# Fitting a helical minibinder to superoxide dismutase

A β-sheet rich in glycine and alanine poses a chemical problem: its small residues give a binder little to grip, and any polar group covered at the interface must give up its water. The target here, superoxide dismutase from Paniceae, presents such a surface, dotted with larger side chains and bordered by a loop.

Target sequence: MAGKAGGLKGVALIGGGANSTVAGALHFFQDPSTGYTEVRGRVTGLSPGMHGFHIHVFGDTTNGCNSTGPHFNPHNKPHGAPIDDQRHVGDLGNIVANKDGVAEVLIRDLQISLSGPHSILGRAVVVHADPDDLGRGKHACITTAIIL

Starting design, an 87-residue minibinder: SYAETVIRLSRMLLRRIRRALRVNGLSASSPAVQKYFGQISALLLNEFPDDPELQQAIREAETGDEAALARFQTVAERKIRELEAAQ

Modelled complex:
């Protein structure tokens, strides 16, 4: 879904540490005419199945996921699914890896934004080992990347 | 800018592939080379979503075939230059 000239864009290069097989890139595009932000990309090297997918507060990967802080939650809402009005802004649900470990990511969301005081530019995306269960968020992180 | 970032990341990844193959003696199918290949493939597919030459080069190189990876690098170099020229 291409926007008209003037749309905002971002990119996050996905790659785990030296011992990780996870690789890819995520691209962000915010369409000014609709307000949707699209997250599109391809991530390989994942175990088959669902992986929790979130925006965290800090684009600080100096200690992997541990330095990225909590889910981005500027409106102080409870954890939720993407379709819930009660959710963290950073609650993007799951990405799904096929039997070959490839996730073709396509998410359209109205709460995340690339502009204004709650812009996600400079923050982190996090991919988890396990599905998002709307629980405590203690699942292991397998990769994180700063949104540039 | 976004475009400058994508160009810089793509060039960095090609350099990493070349170093892995030529300096470190790794095979095209090695985990490191396949990781860098996956990263640059994802970047370029987003910028050239309707490019059959790029799509074919990526499909062929996904197998870990050395000759296919070399052909991919040639195609990728050209696509990066196209992005640069569009700036």
């Amino acid at each position: 879904m291409a926007g008209k000239a003037g749309g905002l864009k971002g990119v996050a290069l996905i790659g785990g540490g030296a011992n990780s097989t996870v690789a890819g890139a995520l691209h962000f595009f915010q369409d000014p005419s609709t307000g949707y932000t699209e997250v599109r990309g391809r991530v390989t090297g994942l175990s088959p199945g669902m992986h929790g997918f979130h925006i965290h507060v800090f684009g600080d990967t100096t200690n992997g996921c541990n330095s990225t802080g909590p889910h981005f939650n500027p409106h102080n809402k409870p954890h939720g699914a993407p379709i819930d009005d009660q959710r963290h802004v950073g609650d993007l649900g799951n990405i799904v890896a096929n039997k070959d470990g490839v996730a073709e990511v396509l998410i359209r969301d109205l709460q995340i934004s690339l502009s204004g005081p709650h812009s996600i530019l400079g923050r982190a995306v996090v991919v988890h080992a396990d599905p998002d269960d709307l629980g405590r968020g203690k699942h292991a992180c397998i990769t994180t990347a700063i949104i540039l | 800018s976004y475009a400058e970032t994508v160009i810089r990341l793509s060039r960095m990844l090609l350099r990493r592939i070349r170093r892995a193959l030529r300096v470190n003696g790794l095979s095209a199918s090695s985990p490191a080379v396949q990781k860098y290949f996956g990263q640059i493939s994802a970047l370029l597919l987003n910028e050239f979503p309707d490019d059959p030459e790029l799509q074919q080069a990526i499909r062929e190189a996904e197998t870990g075939d050395e000759a296919a990876l070399a052909r991919f690098q040639t195609v990728a170099e050209r696509k990066i230059r196209e992005l640069e020229a569009a700036q």

All structures and outcomes here are computed by structure prediction, and nothing is measured in a lab. A script chooses the changes, and each variant is built on the running best and compared with it.

## 1. What happens with S41E?

Binder S41, in helix 2, has no lasting contact with the target. Glutamate here is expected to reduce affinity sharply, and the variant cannot be placed reliably on the target. The contacts do not explain why, so the starting design simply stays.

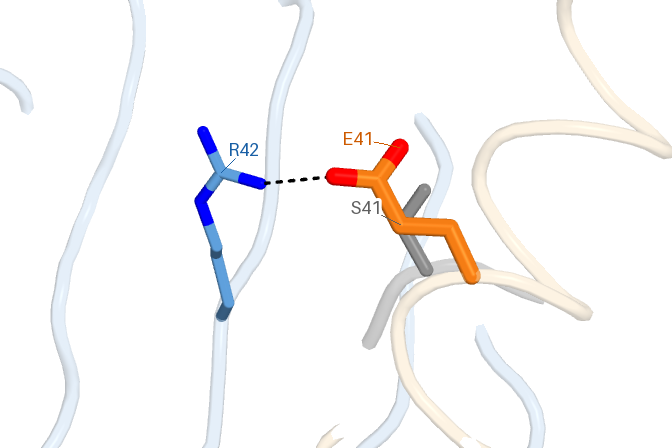
S41E near target R42, with the old side chain in gray, the new one in orange and target residues in blue. These views use one predicted model apiece and draw its polar contacts as dashes; the description keeps to bonds found in a majority of the models.

## 2. How do V6F and Q39V fare together?

Binder V6, in helix 1, grazes target V11. Binder Q39, in helix 2, rests against target L13 and A23 and hydrogen-bonds to the backbone of I14. The pair is expected to reduce affinity greatly and is dropped. No dependable binding arrangement emerges. Valine cannot make glutamine's side-chain hydrogen bond, and phenylalanine may crowd position 6, but their effects cannot be separated.

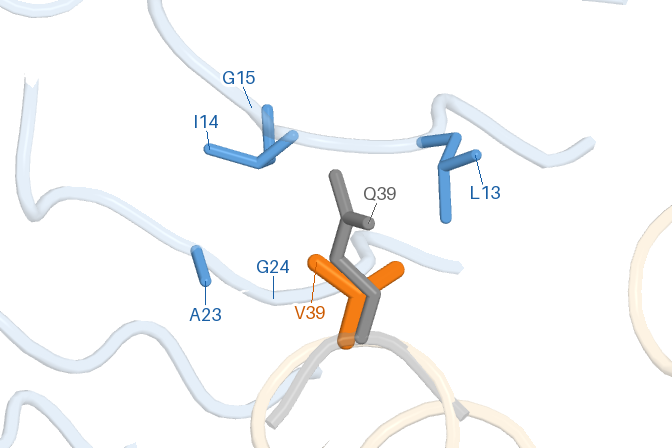
Q39V, overlaid on the earlier pose, with target L13, I14 and A23.

## 3. What comes of pairing Y2W with L43P?

Binder Y2, in helix 1, lies across target K9, G10 and V11 and hydrogen-bonds to H27. Binder L43, in helix 2, contacts target L13 and A25. A large reduction in affinity is expected, and the model finds no convincing way to dock the variant. Proline tends to disrupt helices, while tryptophan is bulkier than tyrosine and lacks its hydroxyl. Either could be responsible, and neither is kept.

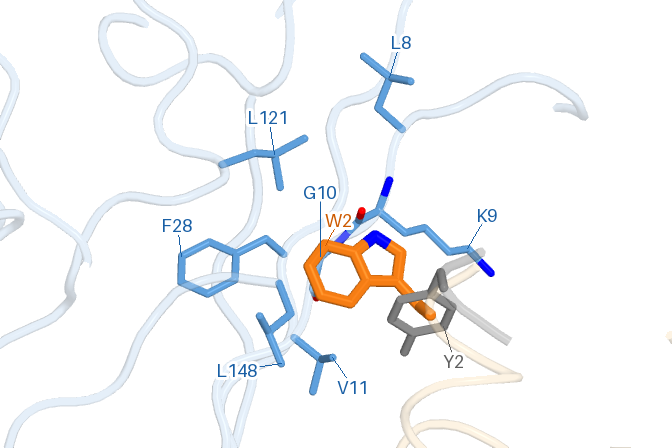
Y2W, overlaid on the earlier pose, with target K9, G10 and V11.

## 4. What do L45M and N46F do together?

Both positions are in binder helix 2. L45 makes no consistent target contact, while N46 touches target H27 and hydrogen-bonds to it. These changes are expected to enhance affinity, and the variant becomes the running best. M45 brushes target R42, and F46 lies against target H27 and R40. The added contact may outweigh the lost hydrogen bond, though neither change can be credited alone.

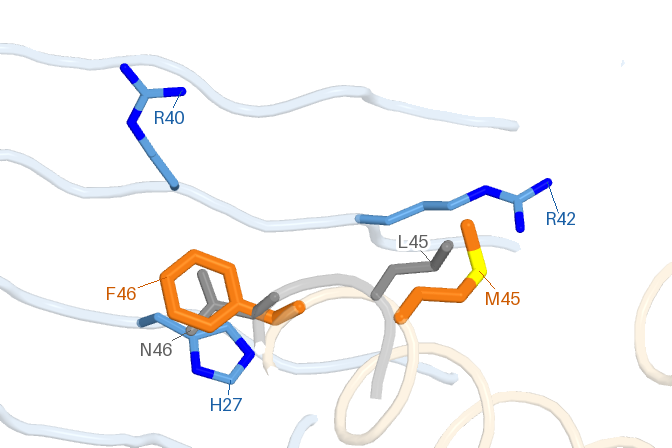
L45M and N46F with target H27, R40 and R42.

## 5. What is the effect of L43R?

Binder L43 sits against the nonpolar side chains of target L13 and A25. With arginine in its place, affinity is expected to fall steeply, and no trustworthy complex is predicted. Burying a charge on this patch is probably costly. Leucine, which is both nonpolar and comfortable in a helix, stays.

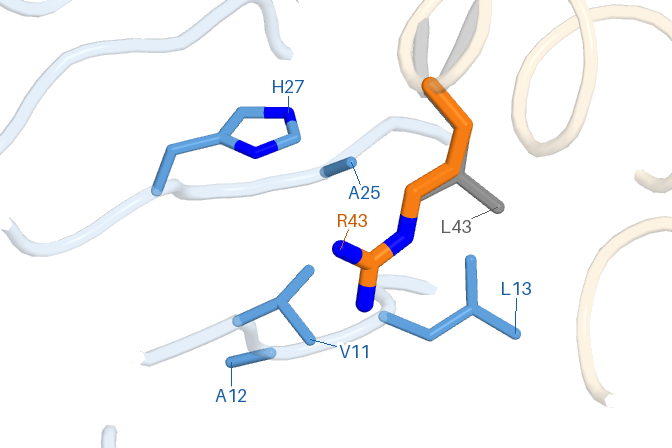
L43R, overlaid on the earlier pose, with target L13, A25 and H27.

## 6. How does Q39F compare?

In the running best, binder Q39 touches target L13, I14 and A23 and hydrogen-bonds to the I14 backbone. Phenylalanine is expected to reduce affinity severely, leaving the binder's placement uncertain, and is discarded. Like valine earlier, it has no polar group to offer the target's backbone, which suggests that this position needs more than hydrophobic contact.

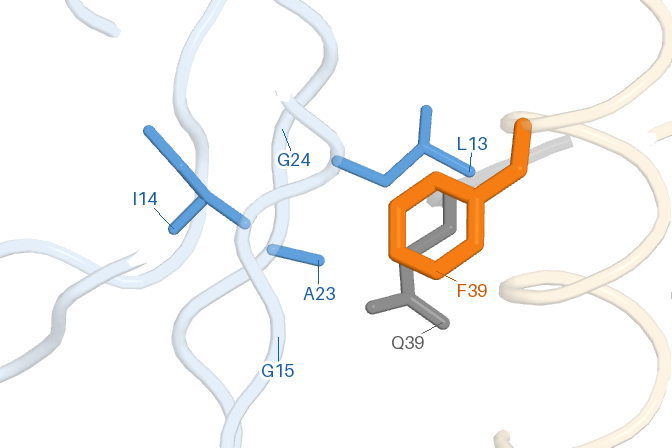
Q39F with target L13, I14 and A23.

## 7. What follows from R8I?

Binder R8, in helix 1, does not regularly touch the target. Affinity is expected to stay about the same with isoleucine, so the running best stands. The new side chain also finds no regular partner, probably because this position lies outside the interface.

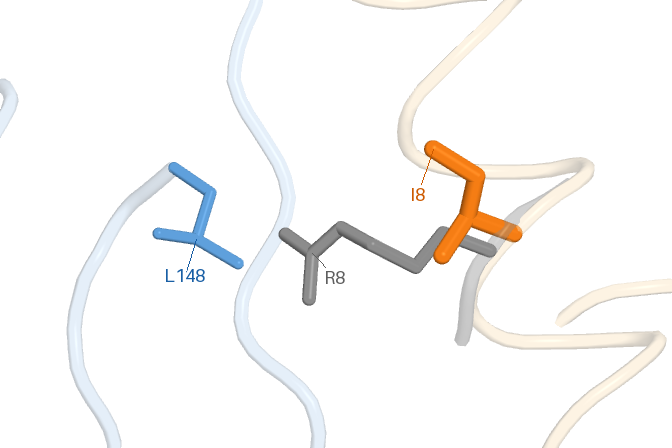
R8I with target L148.

## 8. What does reversing a charge with E62R do?

Binder E62, in helix 3, forms a salt bridge with target R42. The swap is expected to leave affinity roughly unchanged and is not adopted. R62 now puts a positive charge close to target R42, with no evident penalty. The bridge may contribute little, as is common for charge pairs exposed to water.

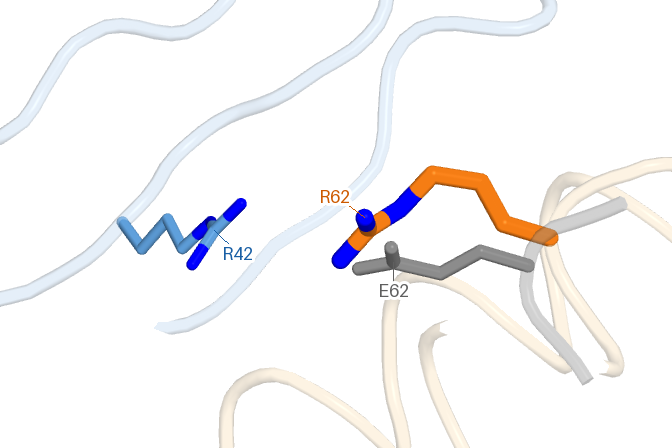
E62R with target R42.

## 9. And what about E62Y?

This variant again replaces the binder glutamate that pairs with target R42. Tyrosine is expected to reduce affinity, so E62 remains. Y62 makes no sustained contact with the target. Losing the salt bridge is an insufficient explanation, since arginine loses it too, and the contacts do not account for the difference.

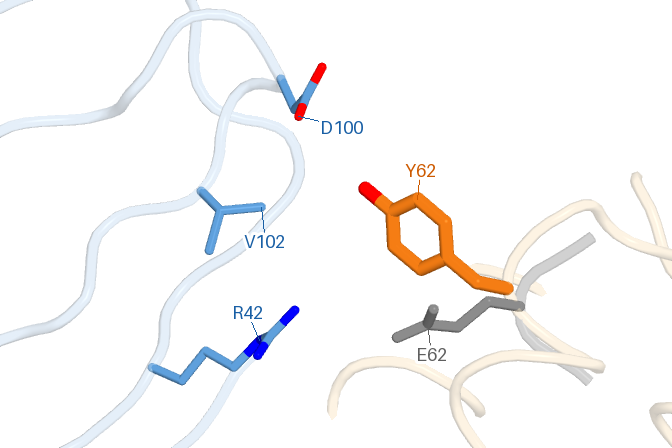
E62Y with target R42, D100 and V102.

## 10. How do L9I and L13R work as a pair?

The binder's L9 and L13, a turn apart in helix 1, both press against the target's own L13. Together the changes are expected to reduce affinity substantially, and both are left behind. Binder I9 and R13 still reach that target leucine, so contact alone is not enough. A charge beside a nonpolar patch may be unfavorable, as may isoleucine's branched shape, but this variant cannot distinguish the two.

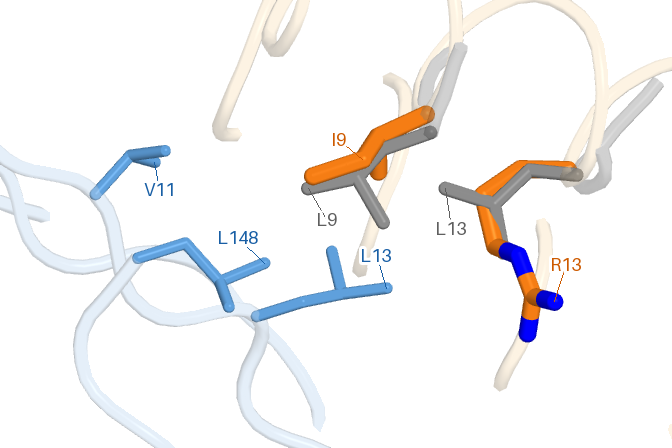
Binder L9I and L13R with target V11, L13 and L148.

## 11. Where does K35F lead?

In the running best, binder K35 in helix 2 meets the target's loop, touching G15 and hydrogen-bonding to the backbone of G16 and G17. A major reduction in affinity is expected, with no credible bound arrangement, so lysine stays. Its flexible chain and terminal amino group probably suit the loop's exposed carbonyls, to which phenylalanine cannot donate hydrogen bonds.

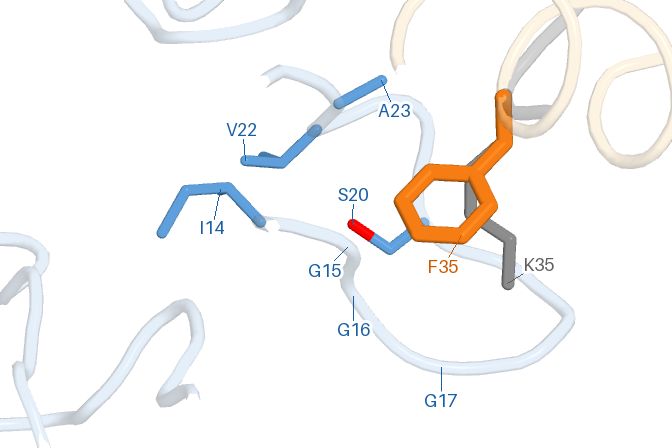
K35F, overlaid on the earlier pose, with target G15, G16 and G17.

## 12. What happens when G38N adds a side chain?

Binder G38, in helix 2, only skims target A23 and G24. Asparagine is expected to enhance affinity, making this variant the running best. N38 keeps those light contacts and also reaches target T44. A small amide plausibly suits the threonine's hydroxyl, although the contact is only faint in this model.

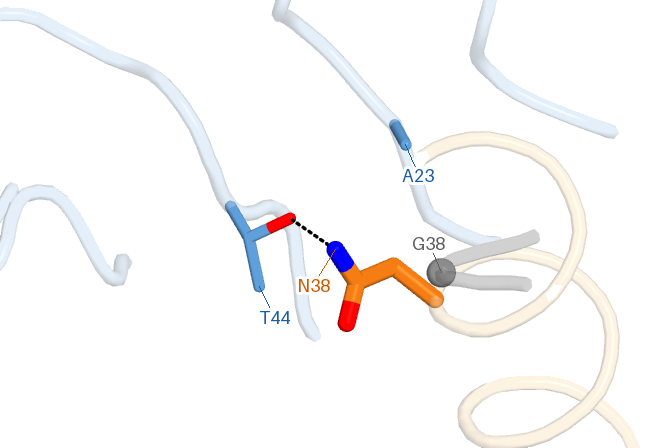
G38N with target A23 and T44.

## 13. What does V6A do?

Binder V6 makes only glancing contact with target V11. Shortening it to alanine is expected to reduce affinity drastically, and valine is retained. A6 loses that contact, and the hydrogen bonds from binder Y2 to target H27 and from binder K35 to the target G16 backbone disappear. Binder Q39 gains one to the target G15 backbone. These scattered shifts suggest that valine helps position the helices, a role that might also be sensitive to the larger phenylalanine tried earlier.

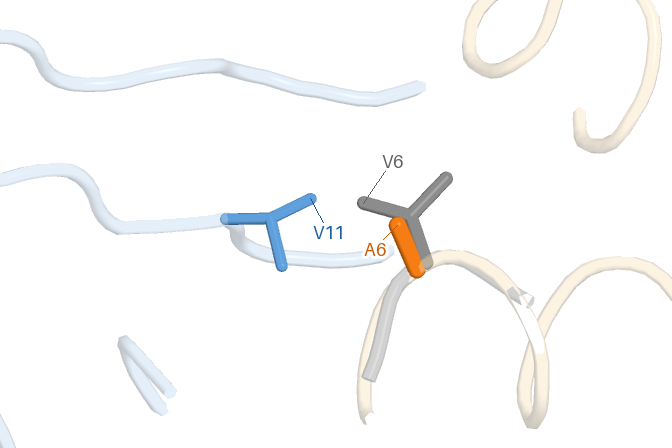
V6A with target V11.

## 14. How does the design respond to F46G?

Binder F46 lies against target H27 and R40. Removing its side chain is expected to enhance affinity, and the variant takes over as the running best.

G46 scarcely meets target H27, but binder E47 and the backbone of binder L43 now hydrogen-bond to that histidine. Binder K35 gains contact with target G15, while binder L43 loses contact with target L13. Glycine may give helix 2 room to settle around the histidine. The ring is evidently dispensable, so the earlier gain could have come from M45 or from removing asparagine.

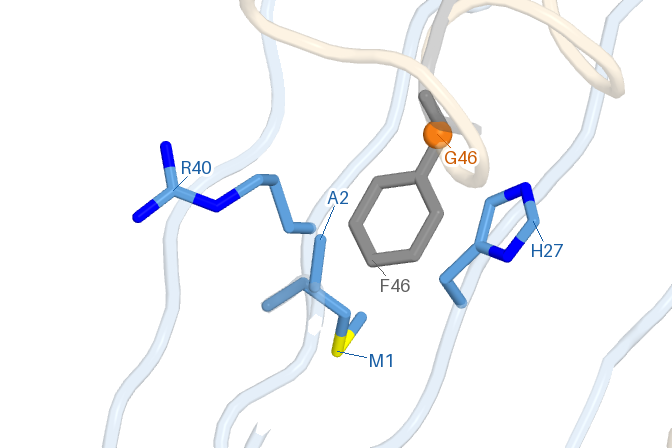
F46G with target H27 and R40.

## 15. What comes of M45E?

Binder M45 now rests against target R42. No appreciable change in affinity is expected from glutamate, and methionine is carried forward. E45 forms a salt bridge with target R42, and binder S41 gains a hydrogen bond to it, but binder E62 loses its bridge. The arginine seems to trade partners for no net benefit.

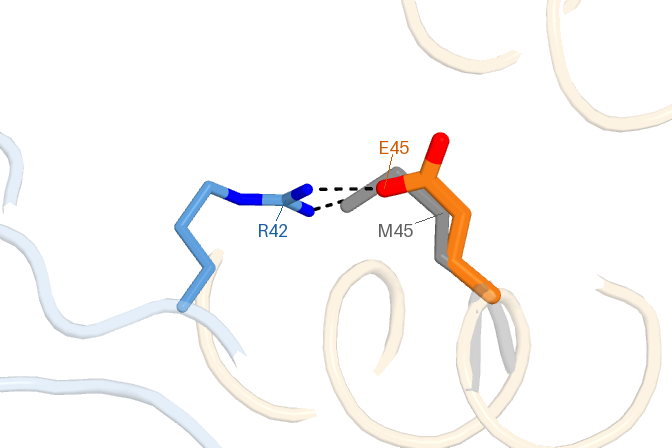
M45E with target R42.

## 16. What difference does R8W make?

Binder R8 still has no stable partner on the target. With tryptophan, expected affinity is essentially level, and arginine stays. W8 likewise fails to engage the target. As with isoleucine, a hydrophobic side chain seems to add nothing where it makes no contact.

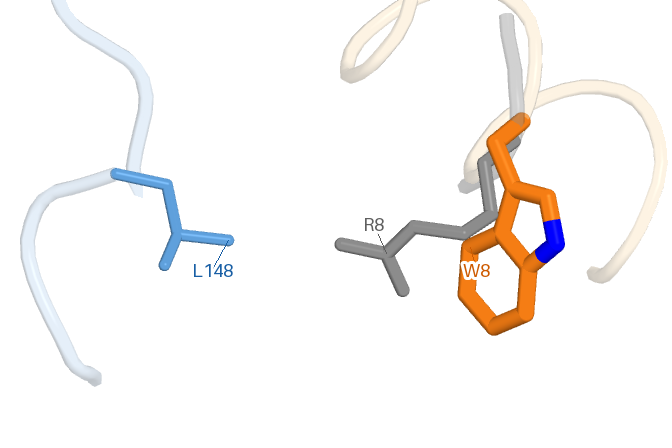
R8W with target L148.

## What does this target want from a binder?

The overall best is variant 14, which differs from the start by G38N, L45M and N46G. Its interface is confidently modelled, and it is expected to have much greater affinity than the starting design.

Final design: SYAETVIRLSRMLLRRIRRALRVNGLSASSPAVQKYFNQISALLMGEFPDDPELQQAIREAETGDEAALARFQTVAERKIRELEAAQ

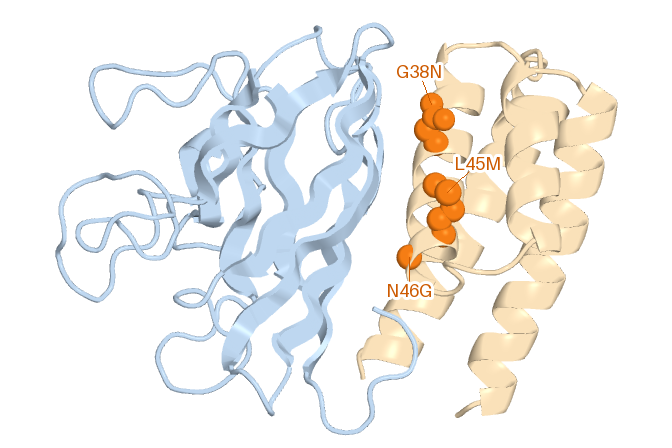
The final complex, with the target in pale blue, the binder in pale orange and side chains that differ from the start as orange spheres.

The predictions favor a nonpolar center. Binder L9 and L13 cover target L13, binder A42 fits over target G24 and A25, and binder L43 meets target A25. Alongside them, binder Y2 spans target K9 to V11, and binder T5 touches target L148. Valine is preferred at binder position 6 despite its slight direct contact. Several of these residues are changed only in pairs or not at all, so their individual needs remain uncertain.

Around that center, the models favor hydrogen-bonding side chains. Binder K35 bonds to the target backbone at G15 and G17, and binder Q39 to the backbone at I14. In the final model, binder N38 bonds to target T44. Glycine is favored at binder position 46, with neighboring E47 and the L43 backbone engaging target H27.

The predictions argue against aromatic replacements at binder positions 35, 39 and 62, arginine at 43, alanine at 6 and glutamate at 41. They show no reward for hydrophobic side chains at binder position 8, and little dependence on which residue supplies a salt bridge to target R42.